Biochemist: The target is a HypC/HybG/HupF family hydrogenase formation chaperone from the Patescibacteria group: MCVTFPGKIISKKGMTAVVESNGRKVEIKIDAVPDVKKEDWILVYGDLALKRMSKKEAEETIKILSND

The starting antibody Fv, numbered sequentially along each chain, is: VH: EVQLQQSGPELVKPGASVKMSCKASGYIPRSAIFHWNKQSHGKSLEWIGYIIVHLEHTGYNHKFKGKATLTVDKSSSTAYMDVRTLTSEDSAVYYCGRDHKGILDYWGQGTTLTVSS VL: DVLMTQTPLSLPVSLGDQASISCRSSQTLVDVWGENILEWYLQKPGQSPKLLIYKASNRASGVPDRFSGSGSGTDFTLKISRVEAEDLGVYYCFQLLHLPPTFGGGTKLEIK

In silico complex, binder last:
């Protein structure tokens, strides 16, 4: 099931990154946000990064998704 | 039960803009994502873009960048689409759909846009 | 963009026939969790599309069990075991795994 969920960049190689999201480490495409760095937060949708997020925004989003 | 009620049909002249609405009722999670799709007469659907309600974050099909603008009113659970610089190629039925957990499970009834000189 | 190719474009049937509709994608529709992210919709004349199948093989709520989806990767099939009059319309496959999301060209199920 494709769900939007915040993720944290663990490592980056080219236009892909390993991201920790929703309890899993996944490899995602970062073409839309090529300037992200290790420890940055992003919004994950399927195998895509949609936007950069601040840590506060990511934490608030996690709370919203937990209550939904 | 979730329902999506779209605004009524529009007849407009080339060069104008139109703003159509999609009001959601029933259970709508704060994490909801609305999608918009275009269907020209007798043709398949083309995806226009999405808006993530709680973030007001949009993404667009490159074909519709600069043509369509998506907004949302969180308090009324109403999504809007503004289509500008209209031509006859914009004549179509426009659908909104609710994305819940990656599935477009509810669709509005469609808004028919006719662009006529 | 991911190309979604449906065959046939038109499928004439008699009521009670079995129908089979194919959808092929130009890229794999398997997500990182191994799920096939492919949906089927029916659009009846004058109506909006209605979800039939999600994740390639799961029937949406209220969808009769004569509808079944199968396939994986890039090749998917929708089958209707016994066509009824209410099944007539245009069937679309749809992928929401890759941006931009894309629809197949449609298969019109109609009476011979």
């Amino acid at each position: 099931m494709c769900v939007t969920f915040p993720g944290k960049i663990i490592s980056k190689k080219g236009m892909t990154a390993v991201v920790e999201s929703n309890g899993r480490k996944v490899e995602i495409k970062i073409d839309a946000v090529p300037d992200v760095k290790k420890e940055d937060w992003i919004l994950v949708y399927g195998d895509l990064a949609l936007k950069r997020m601040s840590k506060k925004e990511a934490e608030e989003t996690i709370k919203i998704l937990s209550n939904d | 039960e979730v329902q999506l009620q779209q605004s009524g049909p529009e007849l407009v002249k080339p060069g104008a803009s139109v703003k159509m609405s999609c009001k959601a009722s029933g259970y709508i999670p704060r994490s909801a994502i609305f999608h918009w799709n275009k269907q020209s007469h007798g043709k398949s659907l083309e995806w226009i873009g999405y808006i993530i309600v709680h973030l007001e974050h949009t993404g667009y099909n490159h074909k519709f960048k600069g043509k369509a603008t998506l907004t949302v009113d969180k308090s009324s659970s109403t999504a809007y689409m503004d289509v500008r610089t209209l031509t006859s190629e914009d004549s179509a039925v426009y659908y909104c759909g609710r994305d819940h957990k990656g599935i477009l499970d509810y669709w509005g009834q469609g808004t028919t846009l006719t662009v006529s000189s | 963009d991911v190309l979604m190719t449906q065959t046939p474009l038109s499928l004439p049937v008699s009521l009670g026939d079995q129908a089979s509709i194919s959808c092929r994608s130009s890229q794999t529709l398997v997500d990182v969790w191994g799920e096939n992210i492919l949906e089927w919709y029916l659009q009846k004349p004058g109506q909006s599309p209605k979800l039939l199948i999600y994740k390639a093989s799961n029937r949406a709520s209220g969808v009769p069990d004569r509808f079944s989806g199968s396939g994986s990767g890039t090749d998917f099939t929708l089958k209707i075991s016994r066509v009824e009059a209410e099944d007539l319309g245009v069937y679309y496959c749809f992928q929401l795994l890759h941006l931009p999301p894309t629809f197949g060209g449609g298969t019109k199920l109609e009476i011979k």

Structural biologist: All structures and outcomes here are computed, with each effect inferred by comparing predicted interfaces rather than measured.

Biochemist: What does VH D99F/VL I37E do?

Structural biologist: It comes out far behind the starting design, our first template, with no reliable predicted pose. VH D99 in CDR-H3 hydrogen-bonds to target Y45, which a phenylalanine side chain cannot do. VL I37 in CDR-L1 grazes target C2, where a charge may be unwelcome.

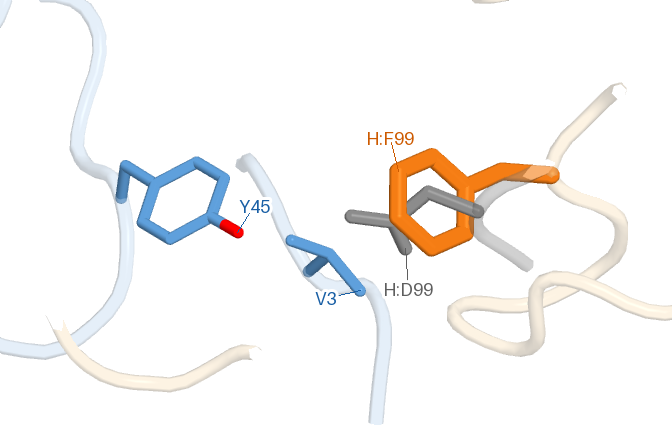
VH D99F with target V3 and Y45, showing the old side chain in gray, the new in orange and target residues in blue. Dashes in these pictures mark polar contacts in a single prediction; the text counts only contacts that most of the models share.

Biochemist: And VH L55N/VL H98D?

Structural biologist: Predicted affinity decreases sharply, and the placement becomes uncertain. VH L55 in CDR-H2 rests against target M53 and E57, and asparagine probably offers too little nonpolar surface. VL H98 in CDR-L3 only brushes target K29.

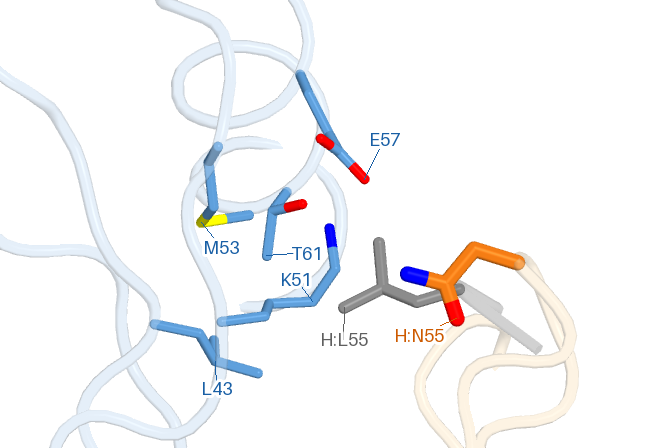
VH L55N overlaid on the template's pose, near target L43, M53 and E57.

Biochemist: What about VH G102F/I103E, in CDR-H3?

Structural biologist: This falls far behind in the prediction, without a dependable pose. Both original residues lightly touch target M1, and VH G102 also skims target C2 and Y45. A ring may crowd that space, or the charge may fit poorly.

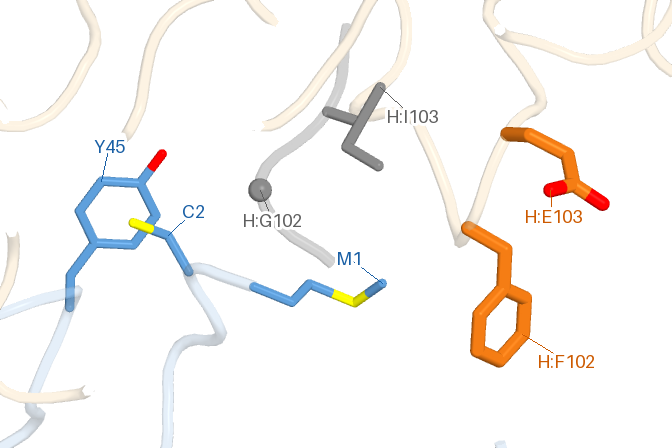
VH G102F/I103E overlaid on the template's pose, with target M1, C2 and Y45.

Biochemist: How does VH H57R/VL L97K fare?

Structural biologist: Predicted affinity drops steeply, and no trustworthy complex emerges. VH H57 in CDR-H2 lies against target K51, which could repel arginine. Lysine also adds charge where VL L97 grazes target C2, D47 and L48.

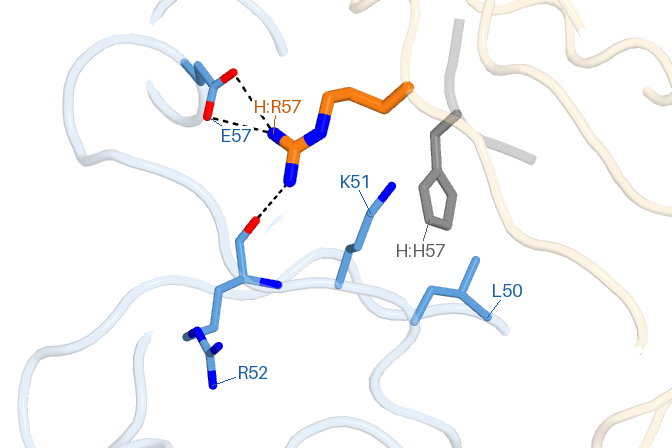
VH H57R with target L50, K51 and R52.

Biochemist: Suppose we take VH L55D/VL D31E.

Structural biologist: It lands far behind, with no convincing predicted pose. VL D31 in CDR-L1 has no consistent contact, so I suspect VH D55, which puts a charge against target M53 and another acid beside target E57.

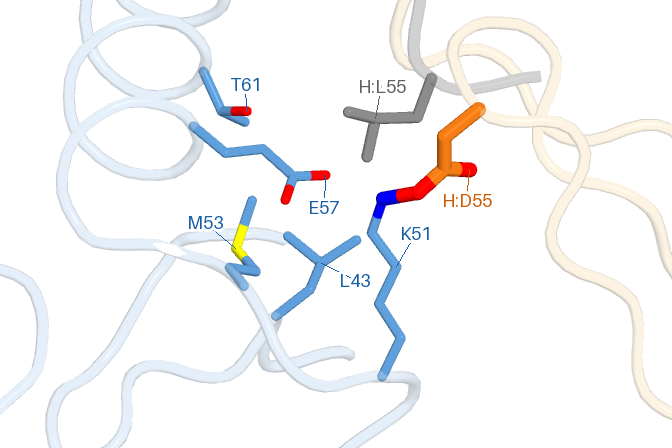
VH L55D with target L43, M53 and E57.

Biochemist: And VH I52L/H57F?

Structural biologist: There is a large decrease in predicted affinity, and the docking is unresolved. VH I52 just reaches target T4, L43 and L50, so altered branching might disturb the fit. Phenylalanine also removes histidine's polar atoms beside target K51.

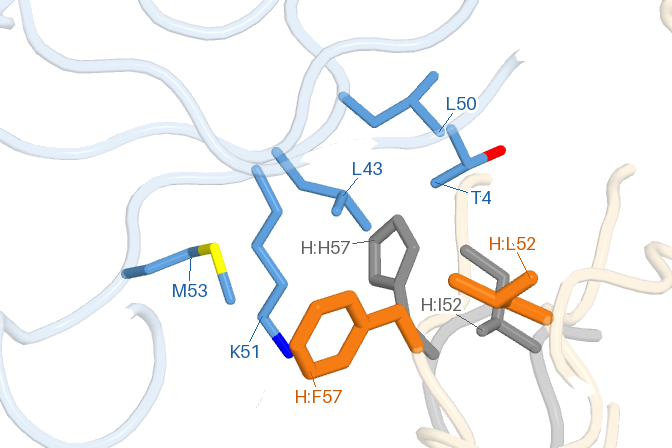
VH I52L/H57F with target T4, L43, L50 and K51.

Biochemist: What happens with VL E35A/I37L, in CDR-L1?

Structural biologist: It comes out ahead in the prediction and becomes the template. VL position 35 has no lasting contact either way. VL L37 settles against target M1 and C2, whereas isoleucine only grazed C2. Branching farther from the backbone may help, though the mutations aren't separated.

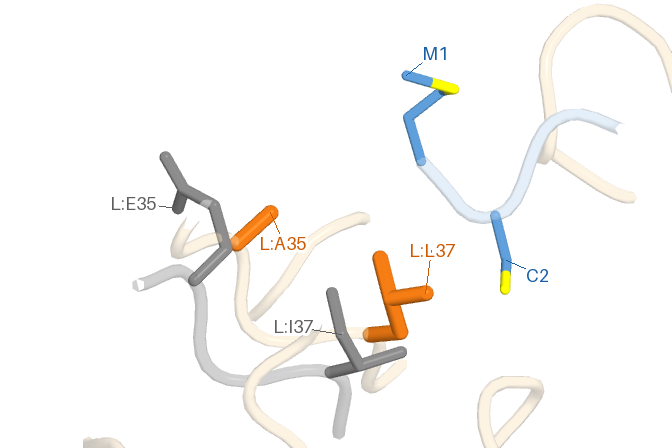
VL E35A/I37L with target M1 and C2.

Biochemist: What does VH A32L/H100Y do on top of that?

Structural biologist: Predicted affinity increases, so both mutations carry forward. VH Y100 in CDR-H3 lies against target D68, the last residue shown, which histidine did not reliably reach. VH P29 loses its contact there. VH position 32 in CDR-H1 makes no regular contact before or after, but could help indirectly.

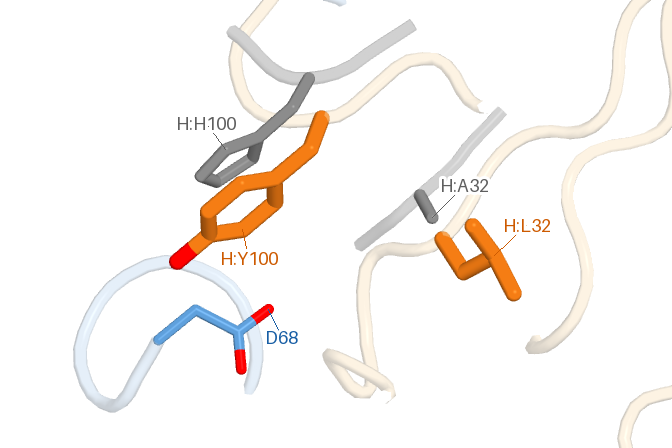
VH A32L/H100Y with target D68.

Biochemist: And larger side chains, with VH Y100W/VL L37F?

Structural biologist: The variant trails far behind in the prediction. VH W100 only skims target D68, and VL F37 trades leucine's packing on target C2 for a glancing touch on V3. VL V32 gains contact with target V26, but the bulkier residues seem to fit less well.

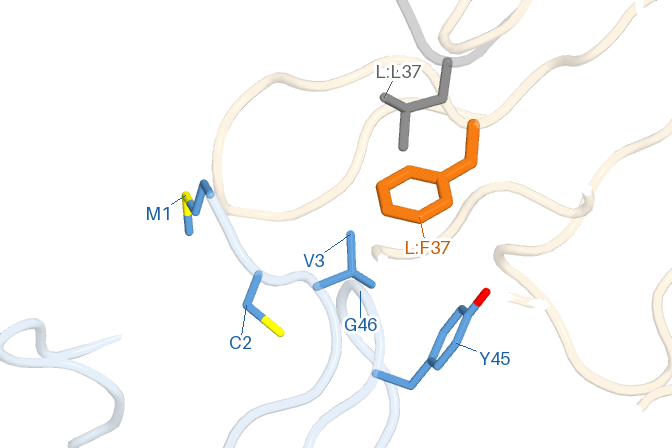
VL L37F with target M1, C2 and V3.

Biochemist: How about VH H57E/VL A35E?

Structural biologist: Predicted affinity rises, making this the template. VH E57 forms a salt bridge with target K51, where histidine only packed, and also meets target L43. New contacts join VH Y50, L55 and K101 to target Y45, L43 and C2, respectively. The restored VL E35 has no stable contact, so charge pairing is the likelier explanation.

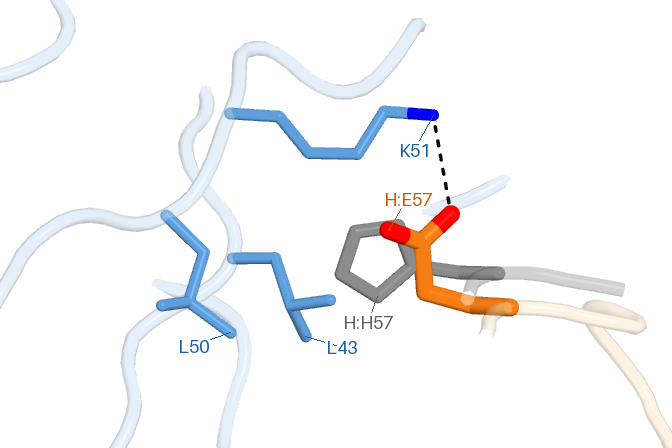
VH H57E with target L43, L50 and K51.

Biochemist: What about VL L99Y/P101T, in CDR-L3?

Structural biologist: It comes out far behind in the prediction. VL position 99 still presses on target Y45, and position 101 still grazes it, so local contacts explain little. Elsewhere, VH E57 loses target L43, and VL V32 loses target F5 and D47.

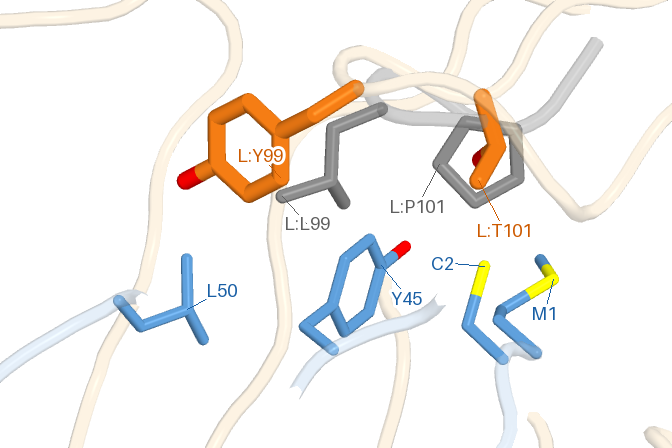
VL L99Y/P101T with target Y45 and L50.

Biochemist: And VH Y27R/VL L37F?

Structural biologist: Predicted affinity falls a long way. VL F37 contacts target V3, as leucine does in this template, but VH R27 in CDR-H1 gives up tyrosine's light touch on target D68. VH R30 loses its backbone hydrogen bond to that residue, while VH Y50 and E57 lose target Y45 and L43. Either mutation could be responsible.

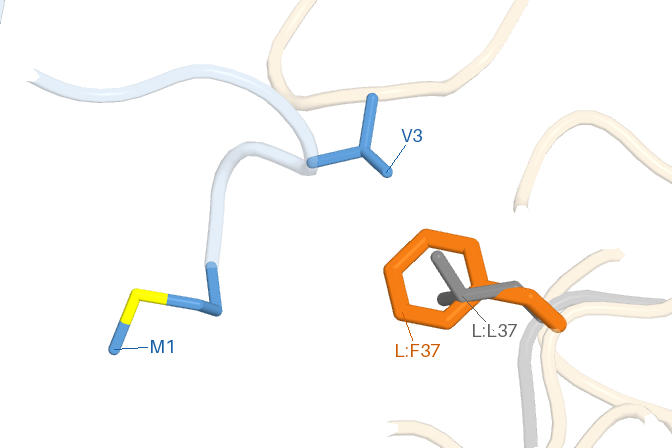
VL L37F with target M1 and V3.

Biochemist: What do we get from VH K101R/VL W33F?

Structural biologist: A large decrease in predicted affinity. VL W33 in CDR-L1 spans target M1, F5, S21, R24 and V26, while phenylalanine keeps only R24, suggesting that this patch needs the broader ring. VH R101 retains lysine's hydrogen bond to the target D68 backbone but loses its packing on target C2 and D68.

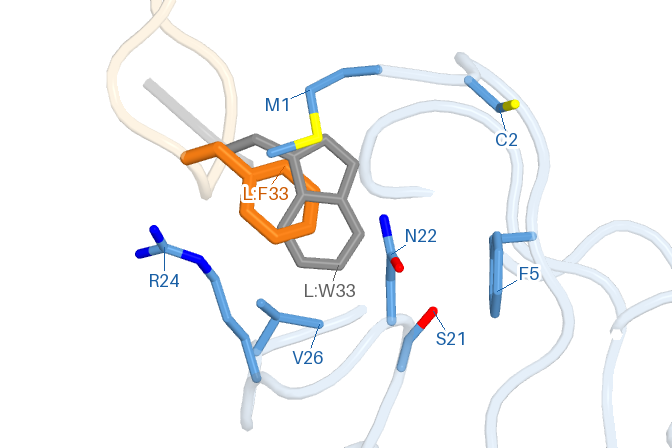
VL W33F with target M1, F5, S21, R24 and V26.

Biochemist: How does VH E57R/VL L99T compare?

Structural biologist: It is far behind, and the prediction cannot place it reliably. Arginine replaces the salt bridge partner of target K51 with a like charge, while threonine shortens the VL side chain resting on target Y45.

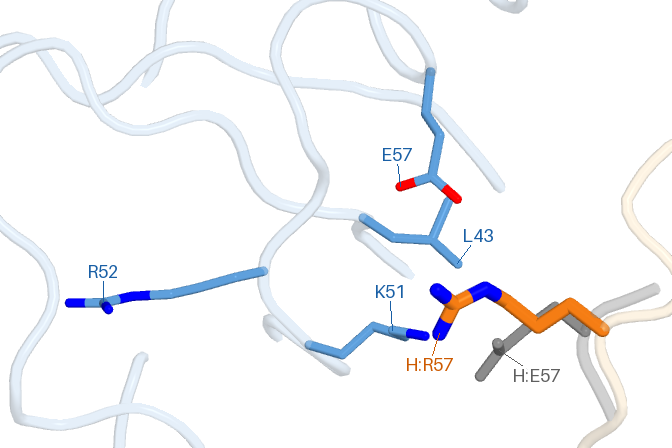
VH E57R overlaid on the template's pose, with target L43, K51 and R52.

Biochemist: And VH G102S/VL D31S?

Structural biologist: This one comes out ahead in the prediction and takes over as template. Glycine only brushed target V3, whereas VH S102 nestles against it and hydrogen-bonds to its backbone, plausibly a good use of a small hydroxyl. VL L97 loses target G46. VL S31, like the aspartate, has no persistent contact, though removing a charge might matter.

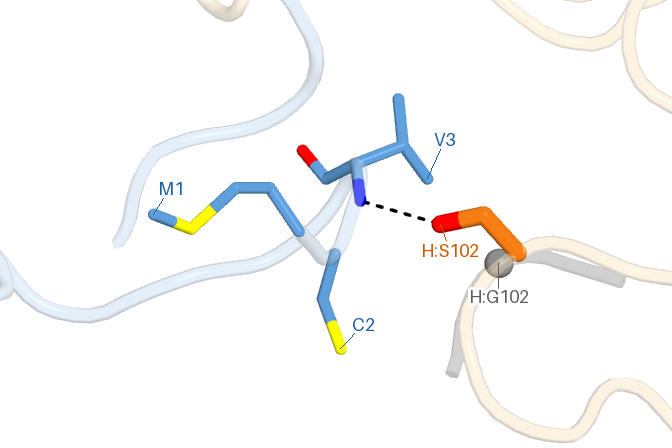
VH G102S with target M1, C2 and V3.

Biochemist: What if we take VH S102G/VL P101H?

Structural biologist: Predicted affinity is about level, so the template stays. Glycine gives up the bond to target V3, while VL H101 packs against and hydrogen-bonds to target Y45, which proline only grazed. VL E35 gains a bond to the target M1 backbone, but VL W33 and L96 lose theirs to target C2 and Y45. These changes may cancel out.

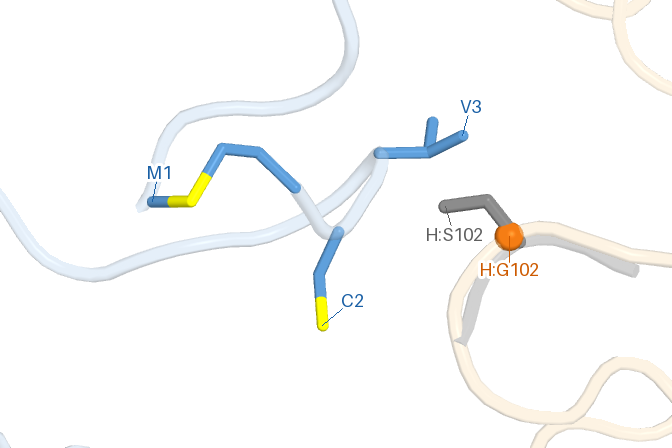
VH S102G with target M1, C2 and V3.

Biochemist: What about VH H54L/VL E35V?

Structural biologist: It drops far behind in the prediction. VH H54 in CDR-H2 sits against target helix residues T61 and I64, hydrogen-bonding to T61. Leucine touches target I64 and L65 but cannot make that bond, a plausible cost. VL V35 loses glutamate's faint contact with target M1, and VH L55 and Y100 lose target M53 and D68.

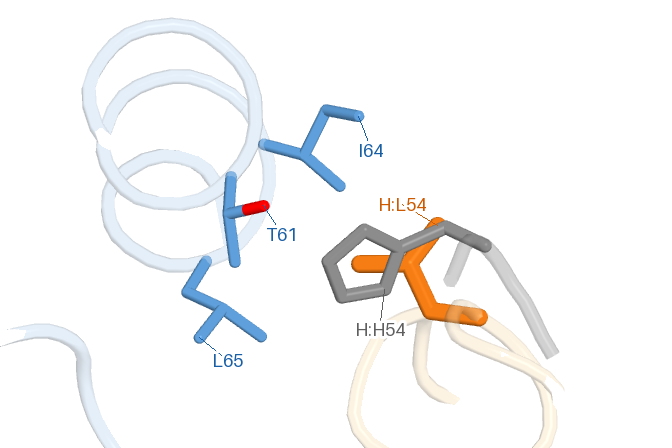
VH H54L with target T61, I64 and L65.

Biochemist: And VH S31N/S102M?

Structural biologist: Predicted affinity decreases greatly, and the pose shifts. VH S31 in CDR-H1 hydrogen-bonds to target D68 through both backbone and side chain, whereas asparagine merely skims target T4 and L65. VH M102 leaves target V3 for Y45 and G46, and VH H54 loses its bond to target T61. The longer side chains may force this rearrangement.

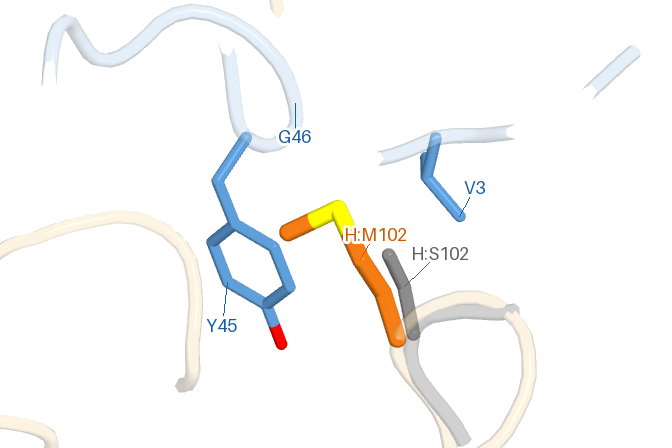
VH S102M with target V3, Y45 and G46, the old binder overlaid on the new pose.

Biochemist: Which design is best overall?

Structural biologist: The template carrying VH A32L/H57E/H100Y/G102S and VL D31S/I37L, which is far ahead of the start in predicted affinity and has a confidently modelled interface: VH: EVQLQQSGPELVKPGASVKMSCKASGYIPRSLIFHWNKQSHGKSLEWIGYIIVHLEETGYNHKFKGKATLTVDKSSSTAYMDVRTLTSEDSAVYYCGRDYKSILDYWGQGTTLTVSS VL: DVLMTQTPLSLPVSLGDQASISCRSSQTLVSVWGENLLEWYLQKPGQSPKLLIYKASNRASGVPDRFSGSGSGTDFTLKISRVEAEDLGVYYCFQLLHLPPTFGGGTKLEIK

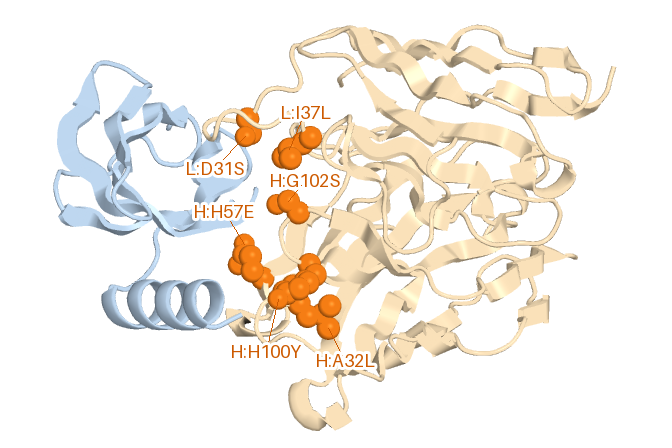
The final complex, with the target in pale blue, the binder in pale orange and side chains that differ from the start as orange spheres.

Biochemist: So what does this target want from a binder?

Structural biologist: The predictions favor an acid at VH 57 opposite target K51, leucine at VH 55 against target L43 and M53, and histidine at VH 54 to bond with target T61. Around target D68, they favor the hydrogen bonds of VH R30, S31 and K101, together with tyrosine at VH 100.

On the other side, they favor the broad ring of VL W33 beside V32, covering target F5 and V26. Target V3 suits leucine at VL 37 and a small residue, serine or glycine, at VH 102. VH Y50, VL L96 and VL L99 hold target Y45.

They disfavor arginine at VH 57, asparagine or aspartate at VH 55, and bulky replacements at VH 102 or VL 37. Since the mutations come in pairs, each single-position preference remains an inference.